# Shaping a minibinder against O-acetyl-ADP-ribose deacetylase

An arginine stands out at this site on O-acetyl-ADP-ribose deacetylase, our target: a long, positively charged side chain on a helix beside a glycine-rich loop. A second loop presents a valine and a tyrosine, while another helix mixes leucines with charged residues. The binder is a helical miniprotein of 63 residues. All structures and outcomes here are computed predictions, not laboratory measurements.

Target sequence: MKTRIHVVQGDITKLAVDVIVNAANPSLMGGGGVDGAIHRAAGPALLDACLKVRQQQGDCPTGHAVITLAGDLPAKAVVHTVGPVWRGGEQNEDQLLQDAYLNSLRLVAANSYTSVAFPAISTGVYGYPRAAAAEIAVKTVSEFITRHALPEQVYFVCYDEENAHLYERLLTQQGDE

Starting binder: EIDIDKLTYAEVIRMDTEELIAALARLKGISPEEMYQNLSPEELDDYIDDFIRLMKMLEEYKQ

The predicted pose of the binder on its target:
């Protein structure tokens, strides 16, 4: 268990993994934050792929995920998932965030990918409280990999040291059970 | 109201800050007020810069 989940402080766009997860918005058209950084590093082919997905299905609903090529990223694919906007915690935001992680993991496993990197989802402009979001992320990923052989390796990529320490503490608590 | 499916780089570079934030909010599925509440002024500028860059990249890619 513990050797399958890693915490990394750094730039997700530089991780050489099979799948990089993008914290997307329902339009899939990019934006600021980690979404902007991923599009910048991947080049325009990523945005074009997202527009093709949008043409086929419309928006990507909150809690859902889609998979695309990775362009110039050091990954084989990008999974774009849409976490909830935080509006106080009474609009099913916890389940929607759980769904974003779960549906991303299902796409990774279904495509036989072995490694995946997650940013913090919904904690930027979407305003999800960092500690609550990390609890859901760690719980959802830990439970998934207990039941599944893939992905073999999961990386939680944190921009700052405080968030990295939060994820590390939560993983230690999961291991005590 | 901005049609995000038909938005072009030429239109985006003519927008003022308020219009840019409104377009970004619409793309993200939130209100302009939520953009202001959740981002510092420096972060807002970064989001706007990334949006303009992405629109330019898309236009250049399709030429």
């Amino acid at each position: 268990m513990k050797t399958r989940i890693h915490v990394v402080q750094g730039d997700i766009t530089k991780l050489a993994v099979d799948v990089i997860v993008n914290a997307a918005n329902p339009s899939l058209m990019g934006g600021g934050g980690v979404d902007g950084a991923i599009h910048r590093a991947a080049g325009p082919a990523l945005l074009d792929a997202c527009l093709k997905v949008r043409q086929q299905q419309g928006d990507c609903p909150t809690g859902h995920a889609v998979i695309t090529l990775a362009g110039d990223l050091p990954a084989k694919a990008v999974v774009h998932t849409v976490g909830p906007v935080w509006r106080g915690g009474e609009q099913n935001e916890d389940q929607l965030l759980q769904d974003a992680y779960l549906n991303s993991l299902r796409l990774v496993a279904a495509n036989s990918y072995t490694s995946v990197a997650f940013p913090a989802i919904s904690t930027g402009v979407y305003g999800y409280p960092r500690a609550a979001a990390a609890e859901i992320a760690v719980k959802t990923v830990s439970e998934f990999i207990t039941r599944h052989a893939l992905p073999e390796q999961v990386y939680f990529v944190c921009y700052d040291e405080e968030n990295a320490h939060l994820y590390e503490r939560l993983l230690t608590q999961q291991g005590d059970e | 109201e901005i049609d995000i499916d038909k938005l072009t780089y030429a239109e985006v570079i003519r927008m003022d800050t308020e219009e840019l934030i409104a377009a970004l909010a619409r793309l993200k599925g939130i209100s302009p007020e939520e953009m202001y509440q959740n981002l510092s002024p420096e972060e807002l500028d970064d989001y706007i810069d990334d949006f303009i860059r992405l629109m330019k990249m898309l236009e250049e890619y399709k030429q």

Each candidate is built from, and compared with, the working design, meaning the best binder so far. Target residues are always labelled as such, and all others belong to the binder.

## Candidate 1: D5N and K62Q

For this binder, D5N with K62Q is predicted to be roughly binding-neutral. Loop residue 5 trades its salt bridge with target R54 for a hydrogen bond, and position 62, in helix 4, gives up only glancing contacts. A neutral polar partner may be enough for that arginine. Neither change is kept.

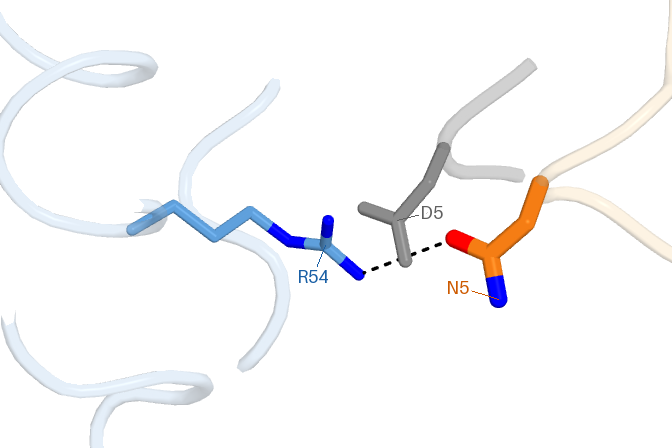
D5N beside target R54, with the old side chain gray, the new one orange and the target blue. Here and below, any dashes link polar atoms that lie close in one sampled model; the description keeps to bonds found in a majority of the models.

## Candidate 2: L27R and R53D

Together, L27R and R53D weaken predicted binding. In helix 2, R27 still rests against target M29, and it hydrogen-bonds to the backbone of target M29 and G30 in place of S27. In helix 4, D53 removes a positive charge from beside target R40 but finds no lasting partner. These plausible-looking contacts do not explain the setback, and both changes are dropped.

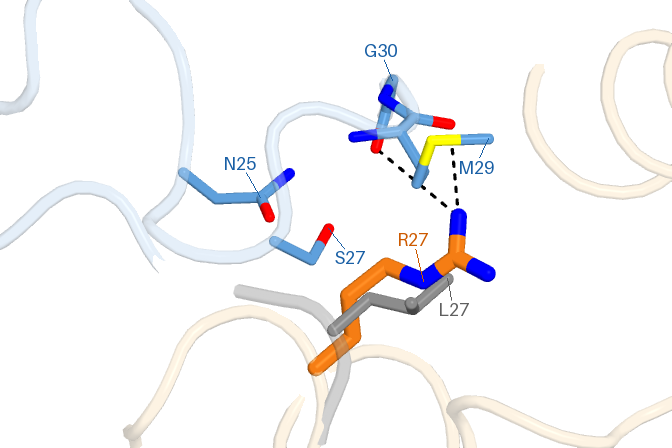
L27R among target N25, S27, M29 and G30.

## Candidate 3: D49E and K62R

The D49E and K62R mutations boost computed affinity for the target. Both lie in helix 4 and preserve charge, and neither new side chain holds a steady target contact. Nearby, L54 shifts from target G30 and H39 to target M29, and M57 from target G43 to target L47. The cause of the gain is unclear, but both changes enter the working design.

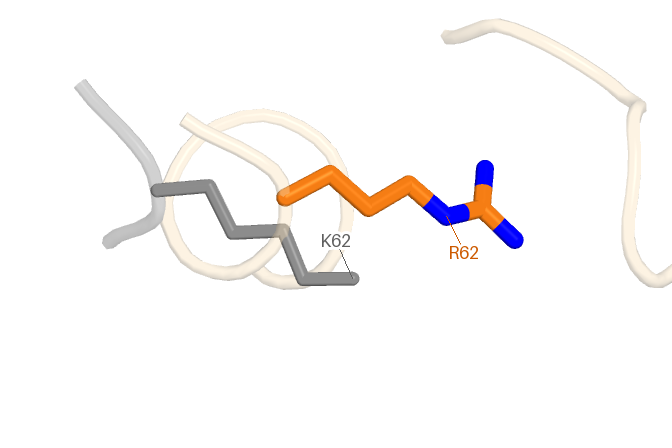
K62R, with the old binder overlaid on the new pose and no target residue near enough to draw.

## Candidate 4: D50T

The D50T variant's predicted engagement with the target fades. D50, in helix 4, lies against target G32 and forms a salt bridge with target R40. Threonine instead touches target G36 and offers the arginine only a hydrogen bond. Losing the negative charge probably matters here, with the positive R53 still close by. D50 stays.

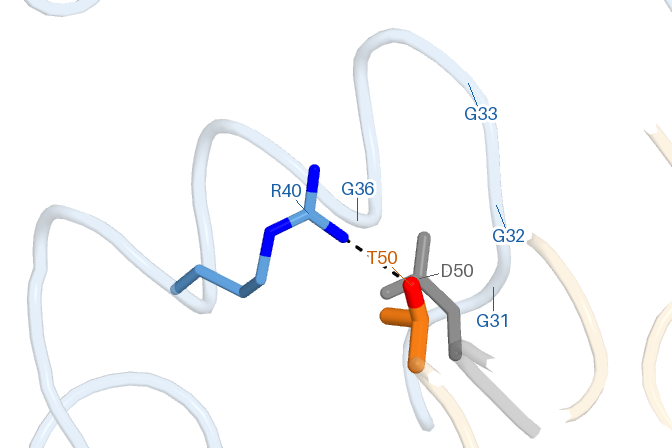
D50T near target G32, G36 and R40.

## Candidate 5: N38T

For this binder, N38T is expected to hinder binding. N38, in helix 3, both leans on target V125 and hydrogen-bonds to its backbone. Threonine keeps the packing but loses the bond, presumably because its hydroxyl cannot reach as far as the amide. The working design retains N38.

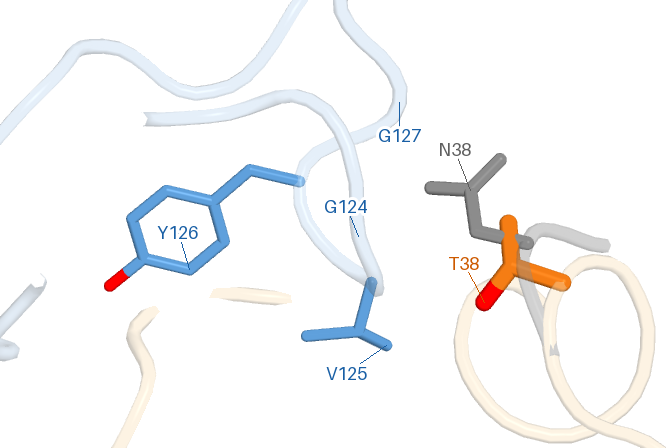
N38T beside target G124, V125, Y126 and G127.

## Candidate 6: K28F

K28F improves modelled binding. The lysine, in helix 2, touches target G31 and V125 and hydrogen-bonds to that glycine's backbone. Phenylalanine gives up this bond but adds packing against target N25 and Y126, while the backbone hydrogen bond to target Y126 survives. A broad, rigid ring seems to fill the space between the target's loops better than a flexible, charged chain. F28 is carried forward.

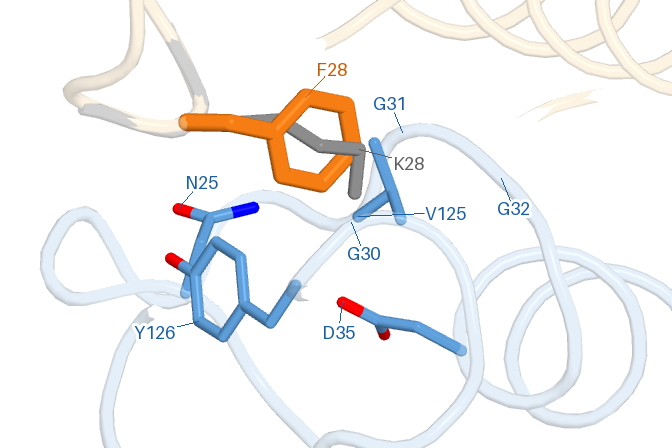
K28F among target N25, G31, V125 and Y126.

## Candidate 7: D50I

The D50I mutation compromises predicted affinity for the target. Isoleucine loses the salt bridge to target R40 and merely grazes target G31, G32 and G36. It apparently sacrifices a polar interaction without finding much nonpolar surface in return. The change is discarded.

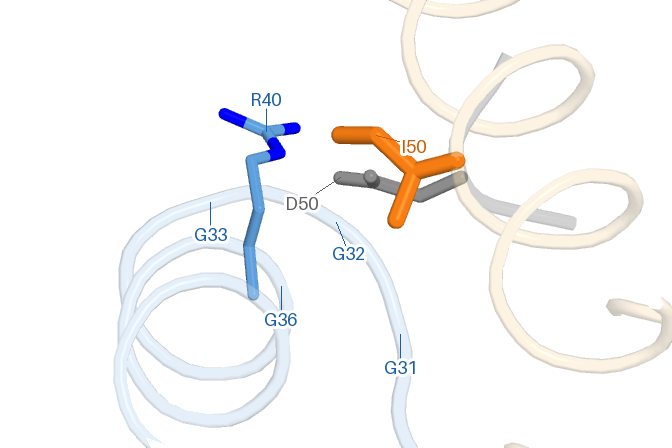
D50I near target G31, G32, G36 and R40.

## Candidate 8: L27I

With L27I, engagement with the target is expected to fade. In the working design's current model, L27 only brushes target N25, S27, M29, G30 and G31. Isoleucine, which branches closer to the backbone, no longer reaches target M29 or G31. Such faint contacts offer little explanation. L27 remains.

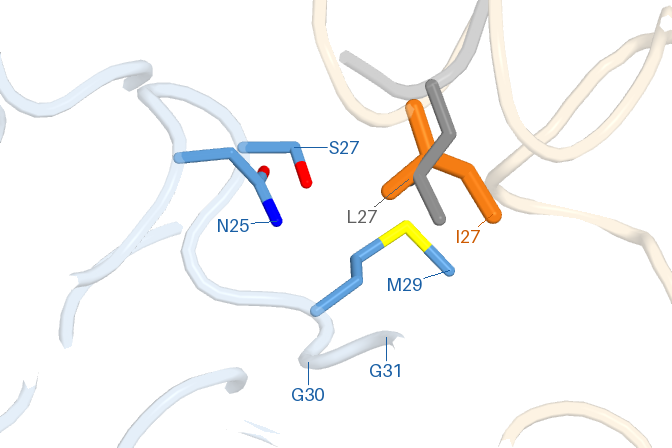
L27I beside target N25, S27, M29, G30 and G31.

## Candidate 9: D50T and R53E

For this binder, D50T with R53E is predicted to help binding. The salt bridge to target R40 moves one turn along helix 4, from position 50 to E53, which replaces a like-charged arginine. T50 hydrogen-bonds to target R40 and nestles against both it and target G36.

D50T alone is unfavorable in candidate 4, so threonine may work only when a neighbor supplies the charge. R53E is not tested alone, however, so the credit belongs to the pair. Both join the working design.

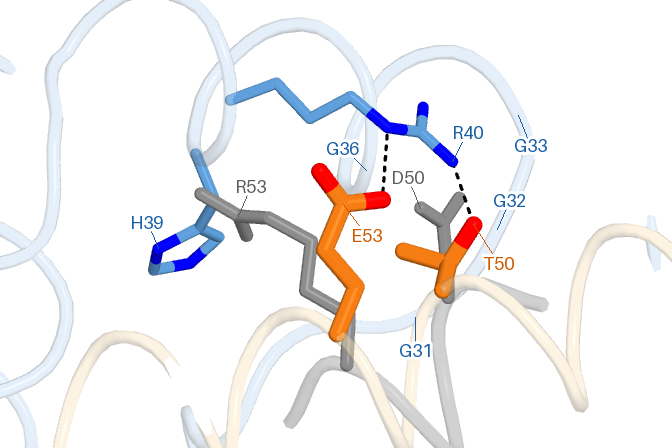
D50T and R53E with target G32, G36, H39 and R40.

## Candidate 10: L27I and D46E

L27I with D46E has essentially no effect on computed binding. I27 keeps contact with target M29 and makes a backbone hydrogen bond to target S27. In helix 4, E46 preserves the aspartate's bond to the backbone of target G33 but loses its salt bridge to target R40. The earlier cost of L27I is not evident here, though both the background and the accompanying change differ. Neither is adopted.

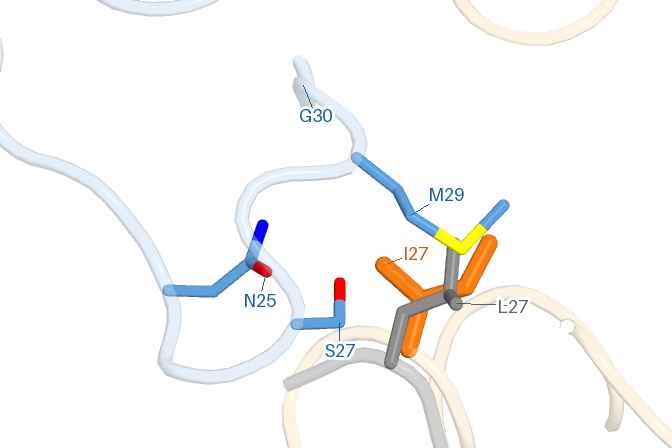
L27I near target N25, S27, M29 and G30.

## Candidate 11: L27N and L58F

The L27N and L58F mutations leave predicted affinity about where it is. N27 lets go of target M29 but forms a backbone-to-backbone hydrogen bond with target S27. In helix 4, F58 covers target L47, D48 and L51 just as leucine does, so its extra bulk finds no new partner. R62 also loses the salt bridge it now makes with target D48 in the working design. That design stands.

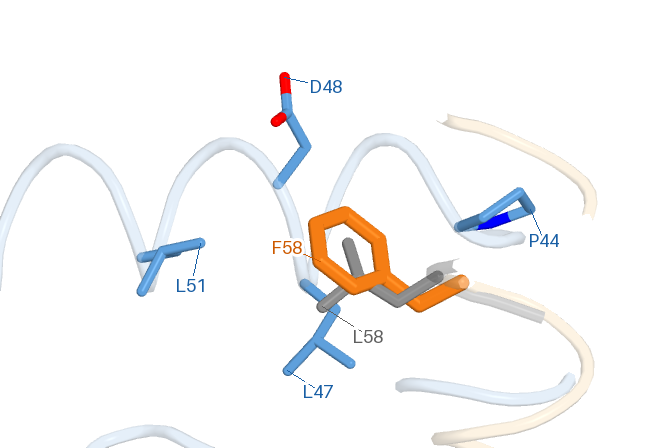
L58F against target P44, L47, D48 and L51.

## Candidate 12: L27Q and L54Y

This variant's modelled engagement with the target fades sharply. Q27 exchanges packing against target S27 and M29 for a hydrogen bond to the backbone of target G30. Position 54, in helix 4, leaves target H39, and its tyrosine lies along target M29, G30 and G31, bonding to the methionine's backbone. Meanwhile I4 loses its hold on target S27, M29 and R54. The new side chains may crowd the same loop, but neither can be blamed alone. Both are rejected.

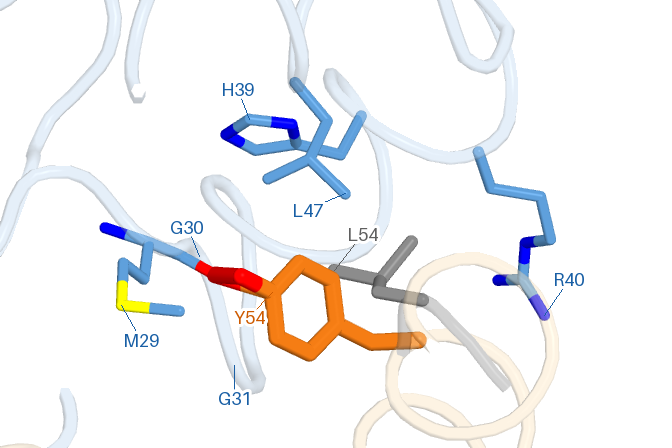
L54Y among target M29, G30, G31 and H39.

## Candidate 13: D5E and D46Y

For this binder, D5E with D46Y hinders predicted binding. E5 keeps its charge but settles on target M29 instead of pairing with target R54. Y46 rests on target G33, losing both the hydrogen bond to that backbone and the salt bridge to target R40. Trading these polar interactions for simple packing is the likely cost. Both aspartates stay.

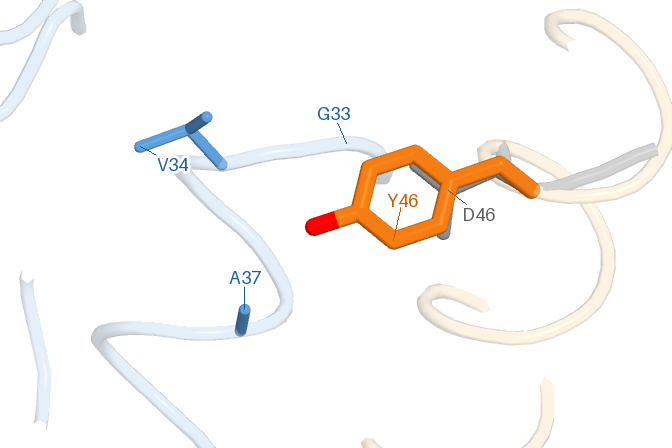
D46Y near target G33, V34 and A37, with the old binder overlaid on the new pose.

## Candidate 14: T50E

T50E greatly weakens computed binding. Glutamate forms its own salt bridge with target R40 and shifts from target G36 to target G32. However, E53 loses its bridge to the same arginine, and D46 loses its bond to target G33. Since aspartate serves at position 50 while residue 53 is arginine, the trouble may be a longer acid competing with acidic neighbors on both sides. T50 is retained.

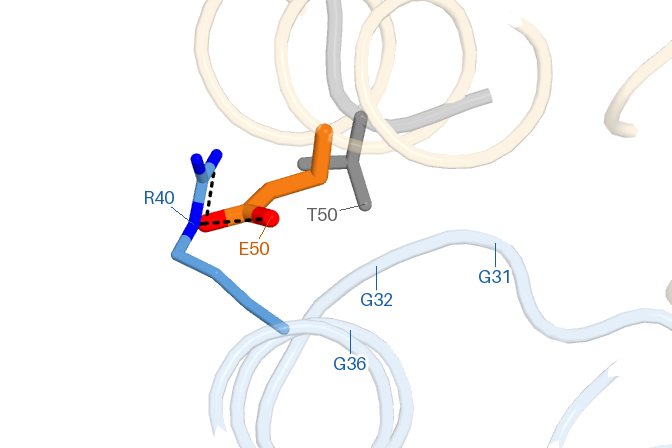
T50E beside target G31, G32, G36 and R40.

## Candidate 15: Y47Q

The Y47Q mutation is predicted to spare affinity for the target. The tyrosine, in helix 4, lies against target G32 and V125, whereas glutamine hydrogen-bonds to the backbone of target G32. Glycine leaves its backbone accessible, so a polar bond may offset the lost packing. With no clear gain, Y47 stays.

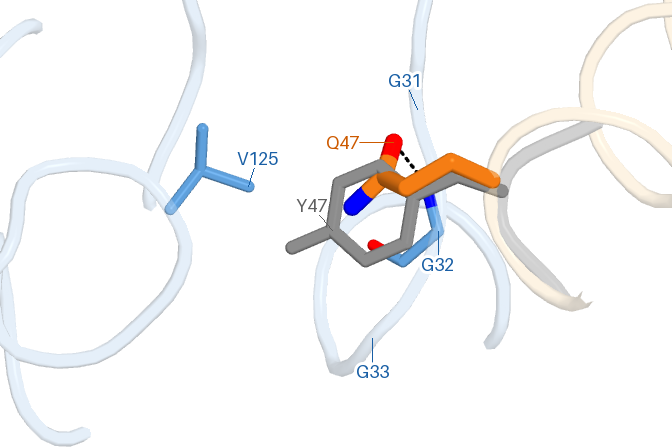
Y47Q with target G31, G32, G33 and V125.

## Candidate 16: I30V and R62I

With I30V and R62I, predicted engagement with the target fades. Loop residue 30 still touches target V85 and Y126, though with a smaller side chain. I62 cannot form the arginine's salt bridge to target D48, and both I4 and L27 slip off target M29. Either change could be responsible, and neither is kept.

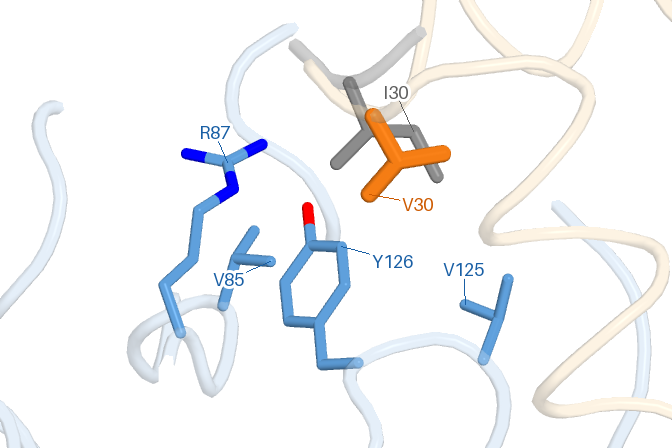
I30V near target V85, R87, V125 and Y126.

## The design with K28F, D49E, D50T, R53E and K62R

Candidate 9 is the best design overall. It is predicted to bind far better than the starting binder, and its interface is modelled with confidence.

Final binder: EIDIDKLTYAEVIRMDTEELIAALARLFGISPEEMYQNLSPEELDDYIETFIELMKMLEEYRQ

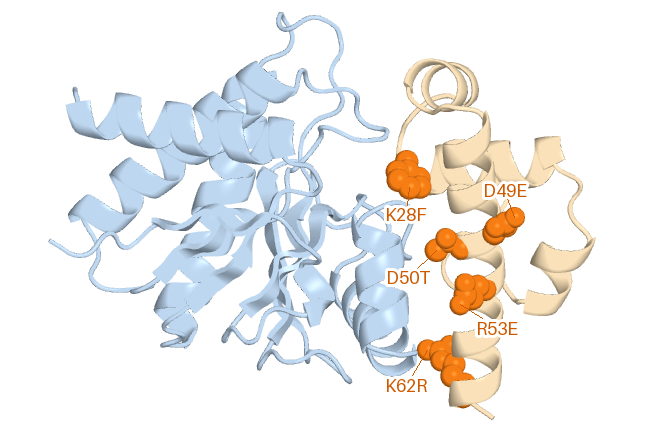
The final complex, with the target pale blue, the binder pale orange and side chains that differ from the start as orange spheres.

## What this target wants

Around target R40, the predictions favor acids at binder positions 46 and 53 with a small polar residue between them, as in D46, T50 and E53. Between the target's loops, they favor an aromatic ring at position 28, against target V125 and Y126, and an amide at 38 that reaches the backbone of target V125.

Nonpolar contacts extend the modelled interface: I4 and L27 meet target M29, I30 meets target V85 and Y126, and L54, M57, L58 and Y61 cover the target's surface from H39 to L51. D5, E34 and R62 pair with target R54, R87 and D48, respectively, although their individual worth is untested. Positions 5, 47 and 58 appear to tolerate asparagine, glutamine and phenylalanine, in that order.

The predictions argue against isoleucine at 50, threonine there while R53 remains, and threonine at 38. Above all, they disfavor a glutamate at 50 between two acids, and the combination of glutamine at 27 with tyrosine at 54. In both cases, attractive new contacts come at the expense of established ones nearby.